Mutations in an antibody Fv modelled against an AtuA-like ferredoxin-fold domain

A tyrosine on a helix near the C-terminus marked the site on the target, an AtuA-like ferredoxin-fold domain-containing protein. All structures and binding outcomes described here were predicted by computer, not measured.

Target sequence: MSDVLLCDYAHARAGDKGNILSVAVFAYDPEHYAWLARELTVERVAGCLAHRRIGTVRRFELPNLSGLNFVVENALEGGVNASPGIDRHGKSLSYALLDLRLPAPS

Starting Fv: VH: EVQLLESGGDLIQPGGSLRLSCAASGVTLSDYAMSWVRQAPGKGLEWVSIILLGGNAKYADSVKGRFTISRDNSKNTLYLQMHSLRAEDTAVYYCARTLDGNELDVWGKGTTVTVSS VL: DIVMTQSPSFLSASVGDRVTITCRASQGIQNLLAWYQQKPGKAPKLLIQAASTLQSGVPSRFSGSGSGTEFTLTISSLQPEDFATYYCQQSIKIRLTFGQGTKVEIK

In silico complex, binder last:
């Protein structure tokens, strides 16, 4: 199976509240939602963010929007102002997810 | 304060090569997606390229195969390597920070590339 | 690529006028549209994201609306410093596209 970049199939937005980051990912085409939900797992997202000493990653499905919302605890270690490798509000983390390679949709 | 400063624009003949630089201060470039946008004299804005956090890049069809976006994290600098330049590549080239939602919230001052015989 | 079409391309108005600029997308982009202002000789400046959210420091006379394929930028009472060219940009796809621009001149 050939891999594809997530950015070719979805768009994403990040937000934060204290040390909690949310990242929503939406398939461009509703026909790809099932593929997105199958392939973009909590494990893949946690692996993408492993360098941040993150806590729990939880996933919520938004099928009416063809999207997934990930809630990531401790993504902004020590709060918003203590995250030296990523912007203070986590606004760039969506592009980290969008750079993931996933098995191509059927 | 985030500042972006482009350099490397020049007058060059068709078929030539040129490398543009975008030096950043007040921000770590590797933390963001970064784009190049150009504007031909008297014309509108045209997106040229983006580089993602993992280094994958996308290009406008008009430059694909001729231009390469890259960055050097040790110098906190974004580059646009341009080959096989054409008259229609004549423009002011801006680098810009690209946030989630694909908005361009910080722009440099621009550097001018002129491709002419 | 998603084609963005602005109208009008050129607009002349008096100080105090209400000005409306329209942007149409060739396919649905939800509310993921940005507006930029560019003054002569300067880089563009982000005004509005997500169709209607004003950037910090942007005067409240600027507003945006729309979703799907139709969007508007409104200046409720045009000021002399609003002489500029305005661009819309779809922000749904990573391969960005801009409208052709609307030049606003003060009479």

Numbering is sequential along each chain. Binder residues are labelled VH or VL, and unlabelled residues belong to the target. In the starting model, the tyrosine, Y95, met all three VH loops and the third VL loop. Around it lay K91, S92 and D99, with D8, H11, R13, A14 and Y28 extending the site. Each trial mutated the best design so far, the incumbent, and was compared with it.

Trial 1 introduced VH D100A and VL I94Y and came out far behind in the prediction. VH D100, in CDR-H3, had packed against R13 and K91 and hydrogen-bonded to the A14 backbone, while VL I94, in CDR-L3, had rested on Y95. Alanine has no polar side chain, and tyrosine adds bulk, but no reliable pose emerged to distinguish these effects.

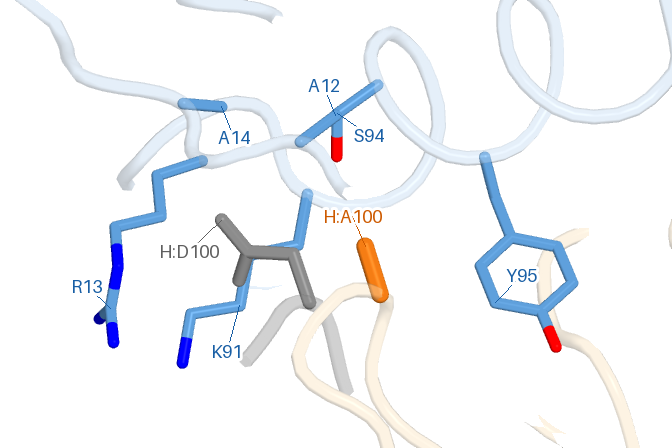
VH D100A near target R13, A14 and K91, with the old side chain gray, the new one orange and target residues blue. In every panel, a dashed line is a polar contact in that particular model; the description keeps to bonds found in a majority of the models.

Trial 2, VH Y32F with VH L53I, scored far below the incumbent. VH Y32 in CDR-H1 had contacted D87, and VH L53 in CDR-H2 had lain across S92, Y95 and A96. Removing a hydroxyl and moving a branch are modest changes, yet the complex could not be modelled confidently, and the cause remained unclear.

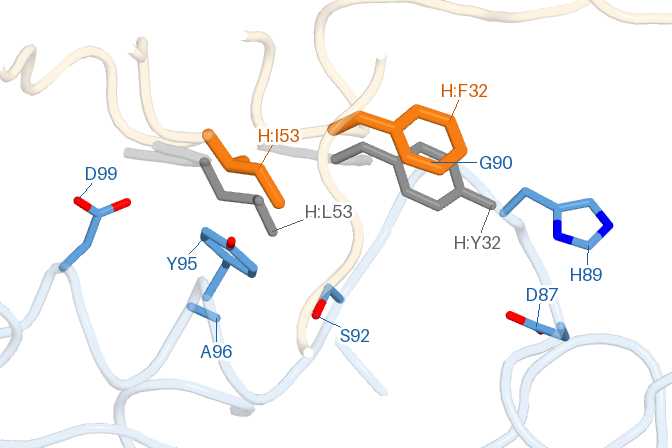
VH Y32F and L53I with target D87, S92, Y95 and A96.

The VH D100E and VL I94V variant of trial 3 was expected to be a weaker binder. It lengthened the acid beside R13 and A14 and shortened the hydrophobic group on Y95. Its placement was uncertain, so neither mutation could be singled out.

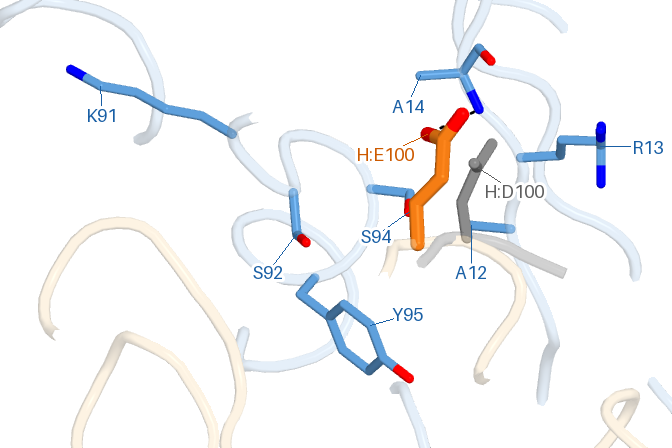
VH D100E beside target R13, A14 and K91.

Trial 4 combined VH D31M, VL K93Y and VL I94T and fell far behind in the prediction. The original residues had supplied, respectively, a backbone hydrogen bond to S92, packing on Y28 and packing on Y95. Threonine may have suited the aromatic ring less than isoleucine, but there was no dependable pose to check.

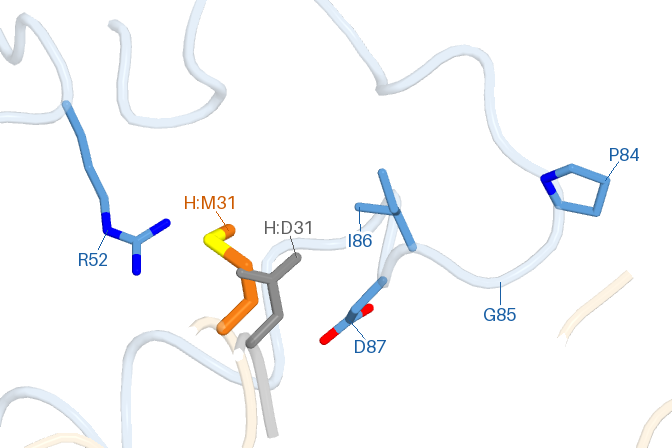
VH D31M near target G85, I86 and D87.

In trial 5, VH Y32L and VH G54K produced what was expected to be a stronger binder. VH L32 gave up the contact with D87. VH K54 kept the glycine's backbone hydrogen bond to D99 and added packing against it. A long, positive side chain plausibly suited this acidic neighbour, although no salt bridge appeared and neither mutation was tested alone. Both entered the incumbent.

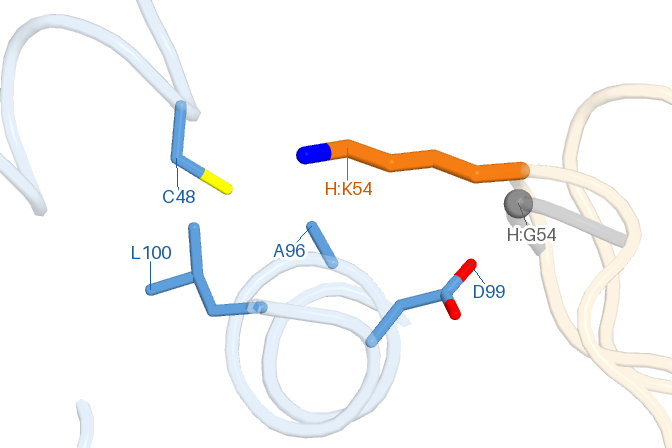
VH G54K beside target A96, D99 and L100.

Trial 6 paired VH D100V with VL I92D and scored far below the new incumbent. VH D100 had by then also been hydrogen-bonding to S94, which a valine side chain cannot do. VL I92 had packed on H11, where aspartate would offer less nonpolar surface. The variant found no convincing pose.

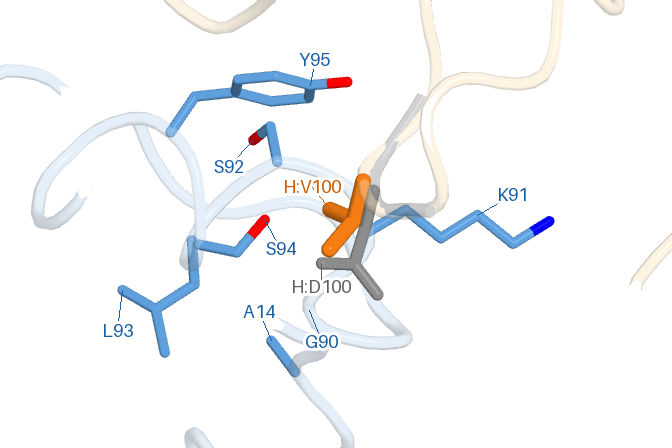
VH D100V, laid onto the earlier design's pose, near target A14, K91 and S94.

With VH D100Y and VL K93R, trial 7 was expected to be a much weaker binder. Arginine preserved the charge of the lysine lying on Y28, whereas tyrosine put a large ring where a small acid had reached A14 and S94. Crowding was possible, but the model was too uncertain to show it.

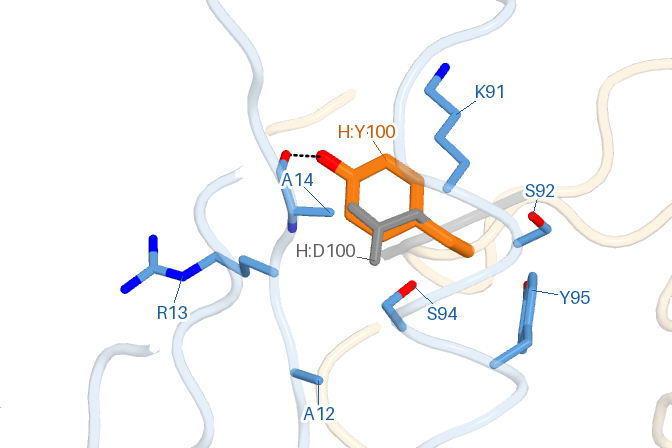
VH D100Y among target R13, A14, K91 and S94.

Trial 8, carrying VH L99E and VL I92L, came out ahead in the prediction. VH E99 kept the backbone hydrogen bond to Y95 but lost the leucine's packing on K91, and VH D100 lost its backbone bond with K91. VL L92 retained the isoleucine's contacts, adding packing on Y28 and a backbone hydrogen bond to H11, while VL L32 also came against H11. Closer fit around these two rings may have outweighed the losses. The pair was carried forward.

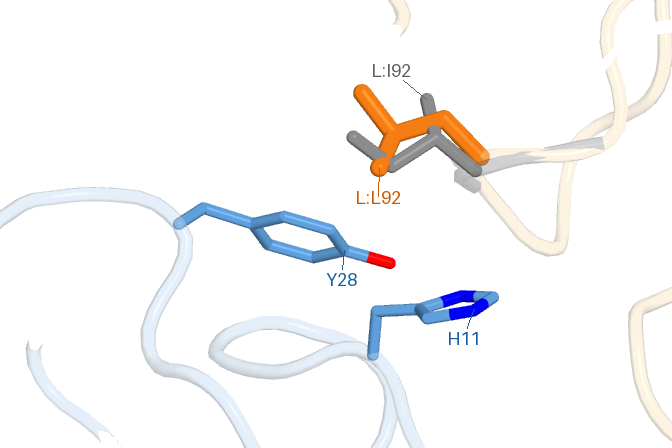
VL I92L with target H11 and Y28.

VH L52K and VL K93N, in trial 9, scored far below this incumbent. VH L52 had packed on Y95 and D99, and VL K93 on Y28. Placing a charge against one tyrosine and shortening the chain against the other could each have hurt, though no trustworthy pose was obtained.

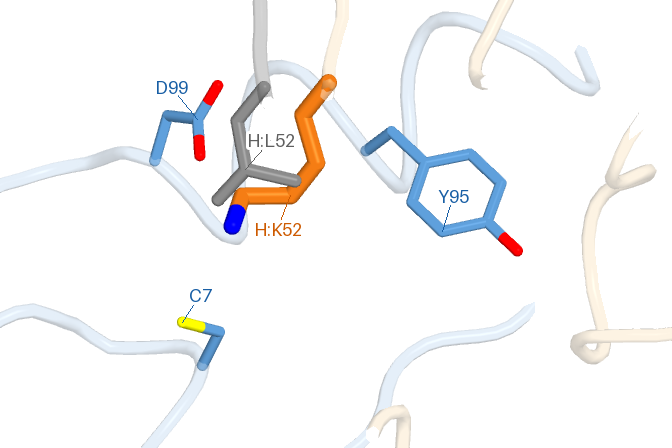
VH L52K near target C7, Y95 and D99.

Trial 10 made VH N56W, VH D100F and VL S91T and came out far behind in the prediction. VH N56 had packed on L5 and hydrogen-bonded to D99 and R101, while VL S91 had only grazed H11. Two small hydrogen-bonding residues thus became bulky aromatics, a plausible reason why the Fv could not be placed reliably.

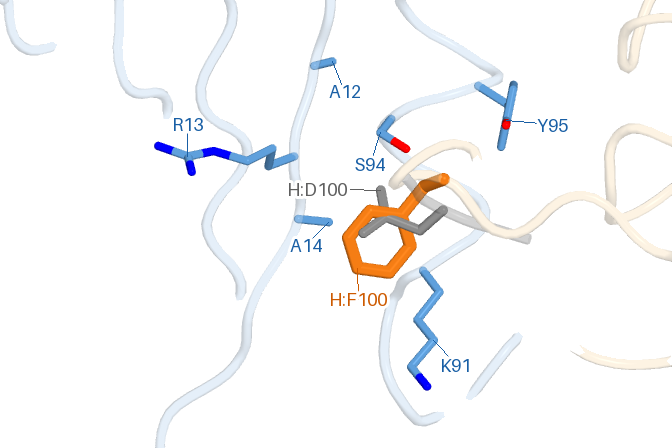
VH D100F near target R13, A14 and S94.

The trial 11 variant, VH D100R with VL L32Y, was expected to be a far weaker binder. Arginine brought length and positive charge to a position between R13 and K91, and tyrosine enlarged the CDR-L1 residue packed on H11. Either could have clashed, but the new contacts were unresolved.

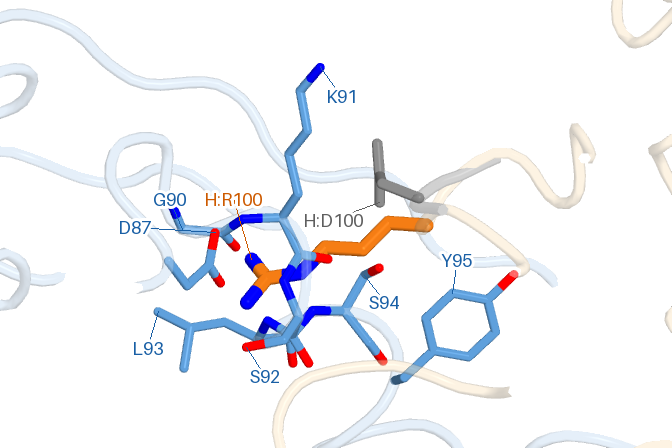
VH D100R, laid onto the earlier design's pose, near target K91, S94 and Y95.

Trial 12 tested VH D31N and VH D100I, which scored far below the incumbent and gave no credible pose. VH D31 had been only brushing S92, so the likelier cause was isoleucine's inability to replace the side-chain hydrogen bonds to A14 and S94.

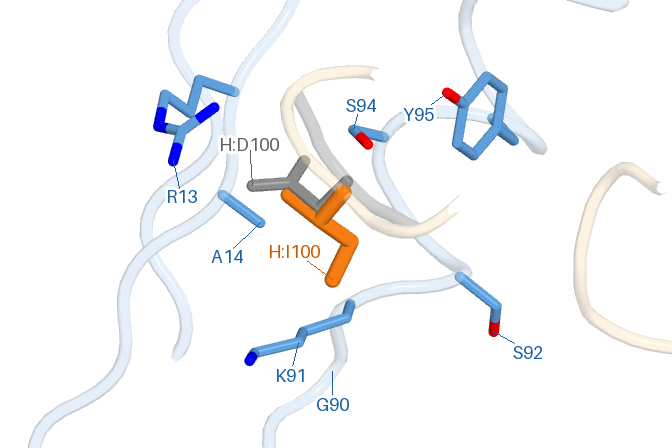
VH D100I, laid onto the earlier design's pose, with target R13, A14 and S94.

VH D31S and VH K58E left trial 13 far behind in the prediction. VH K58 had formed a salt bridge with D8, and glutamate would set one acid against another. Repulsion was a reasonable inference, although the binding geometry was uncertain.

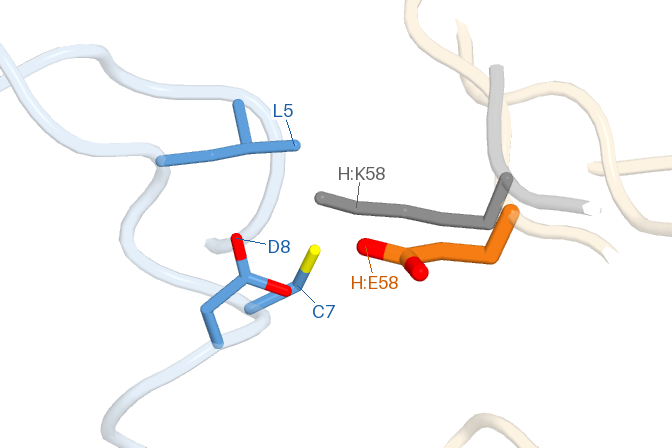
VH K58E with target L5, C7 and D8.

Trial 14, VH G55L with VH N56S, scored below the incumbent. VH L55 touched D99 as lightly as the glycine had. The shorter VH S56 kept the contacts with L5 and D99 but lost the hydrogen bond to R101, and VH L53 lost a backbone bond to D99. A new salt bridge between VH E99 and K91 apparently did not compensate.

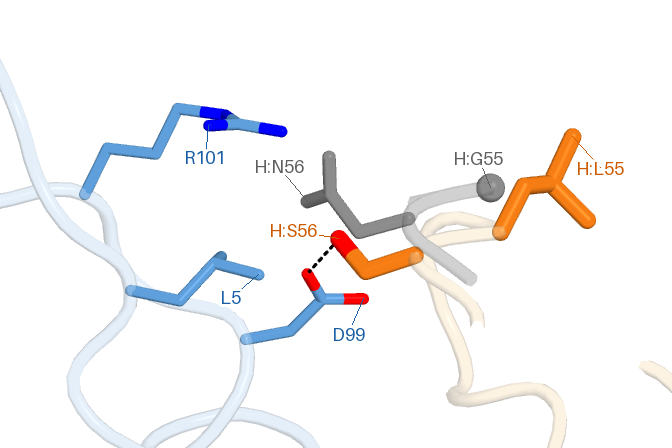
VH G55L and N56S with target L5, D99 and R101.

In trial 15, VH L32Y, VH T98V and VL S91G came out about level in the prediction and were not kept. The restored tyrosine skimmed D87, valine packed more fully on Y95, and glycine dropped the faint H11 contact. Added packing on C7 and R13 may have been offset by lost backbone hydrogen bonds from VH N102 to Y95 and from VL L92 to H11.

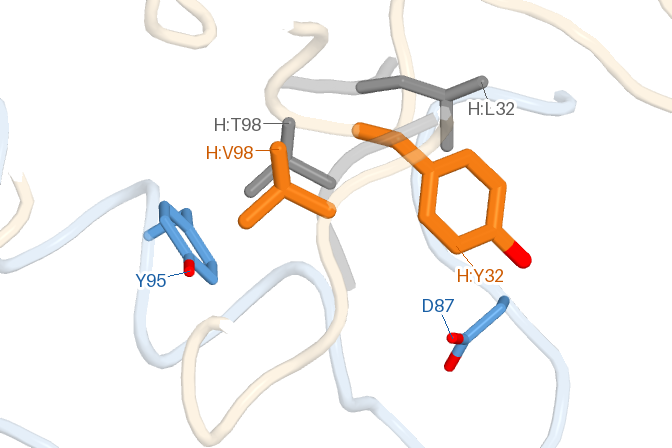
VH T98V and L32Y with target Y95 and D87.

Trial 16 brought together VH D31S and VH D100N and scored about the same as the incumbent, which stayed in place. VH S31 made only slight contact with I86 and S92. VH N100 preserved the aspartate's packing and its bonds to A14 and S94, adding a backbone bond to R13. This suggested that shape and hydrogen bonding mattered more here than charge. The tolerated serine also pointed to VH K58E as the problem in trial 13.

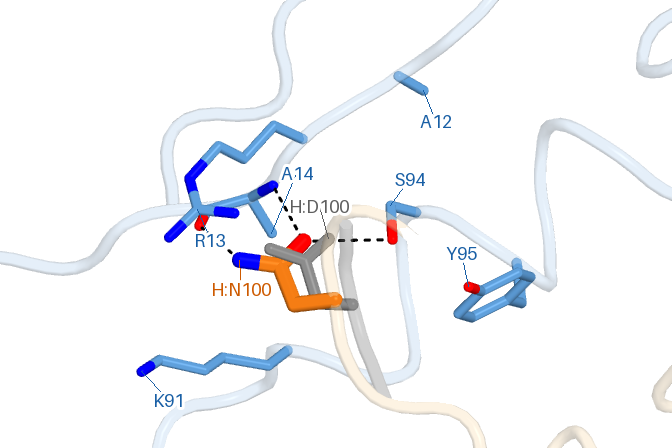
VH D100N with target R13, A14, K91 and S94.

Trial 17 combined VH E103I, VL S91G and VL I94V and was expected to be a stronger binder. The first two removed marginal contacts with R13 and H11. VL V94 kept the isoleucine's packing on C7 but no longer reached Y95, and VH N102 lost its backbone bond to Y95. These losses did not explain the gain. All three mutations joined the incumbent.

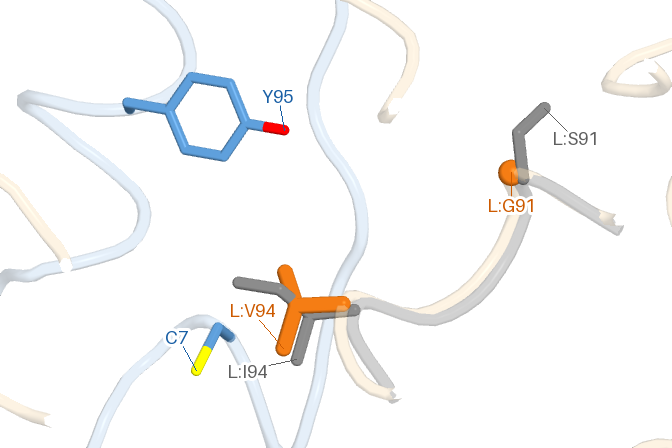
VL I94V and S91G with target C7 and Y95.

With VH D100E, VL Q30G and VL L92S, trial 18 came out far behind in the prediction. Glutamate reproduced the aspartate's contacts with R13, A14 and S94. However, VL G30 lost the glutamine's hydrogen bond to H11, and VL S92 lost the packing on H11 and Y28, keeping only the backbone bond to Y28. The contacts implicated the VL mutations, though a cost from the longer acid could not be excluded.

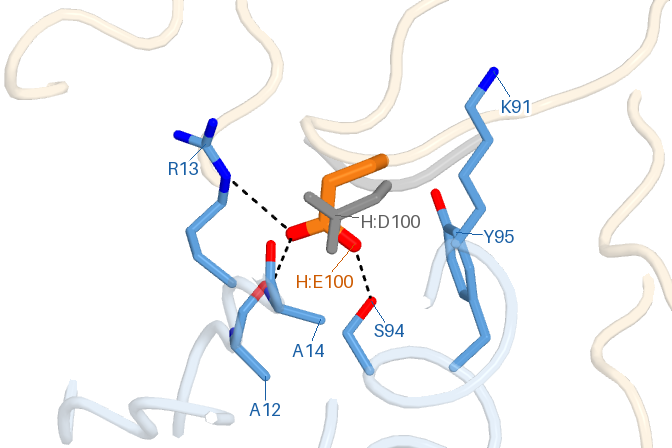
VH D100E with target R13, A14 and S94.

The best design overall came from trial 17 and carried VH Y32L, G54K, L99E and E103I with VL S91G, I92L and I94V. It was expected to be a much stronger binder than the starting Fv, with moderate confidence in its modelled interface.

Final Fv: VH: EVQLLESGGDLIQPGGSLRLSCAASGVTLSDLAMSWVRQAPGKGLEWVSIILLKGNAKYADSVKGRFTISRDNSKNTLYLQMHSLRAEDTAVYYCARTEDGNILDVWGKGTTVTVSS VL: DIVMTQSPSFLSASVGDRVTITCRASQGIQNLLAWYQQKPGKAPKLLIQAASTLQSGVPSRFSGSGSGTEFTLTISSLQPEDFATYYCQQGLKVRLTFGQGTKVEIK

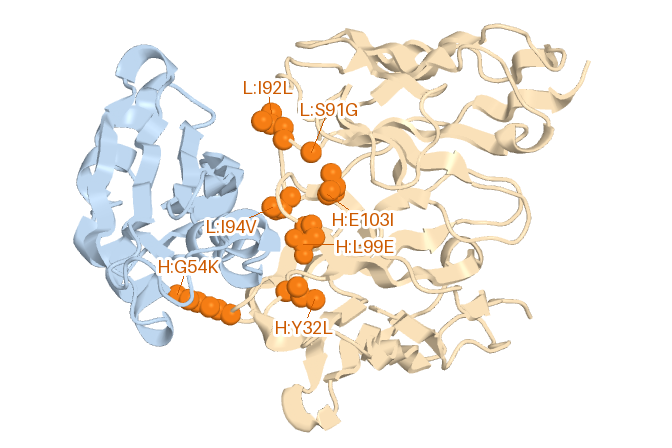
The final complex, with the target pale blue, the binder pale orange and side chains differing from the start as orange spheres.

For this target, the predictions favored small or aliphatic residues against Y95 at VH A33, L52 and L53, with a hydrogen bond from VH N102. Around D99 they favored the backbone bonds of VH L53 and K54, and an asparagine at VH 56 that also reached R101. VH K58 supplied a positive partner for D8, and VH E99 paired with R88 in the final model, although VH R97 left a like charge nearby. VH 100 suited a short polar residue, aspartate or asparagine, that could bond to A14 and S94. At H11 and Y28, the models favored packing from VL L32, L92 and K93 and a hydrogen bond from VL Q30.

The changes to avoid, as predicted, were nonpolar or larger residues at VH 100, an acid facing D8, and small polar residues at VL 92. Because mutations were always tested in groups, these preferences for individual positions remained inferences.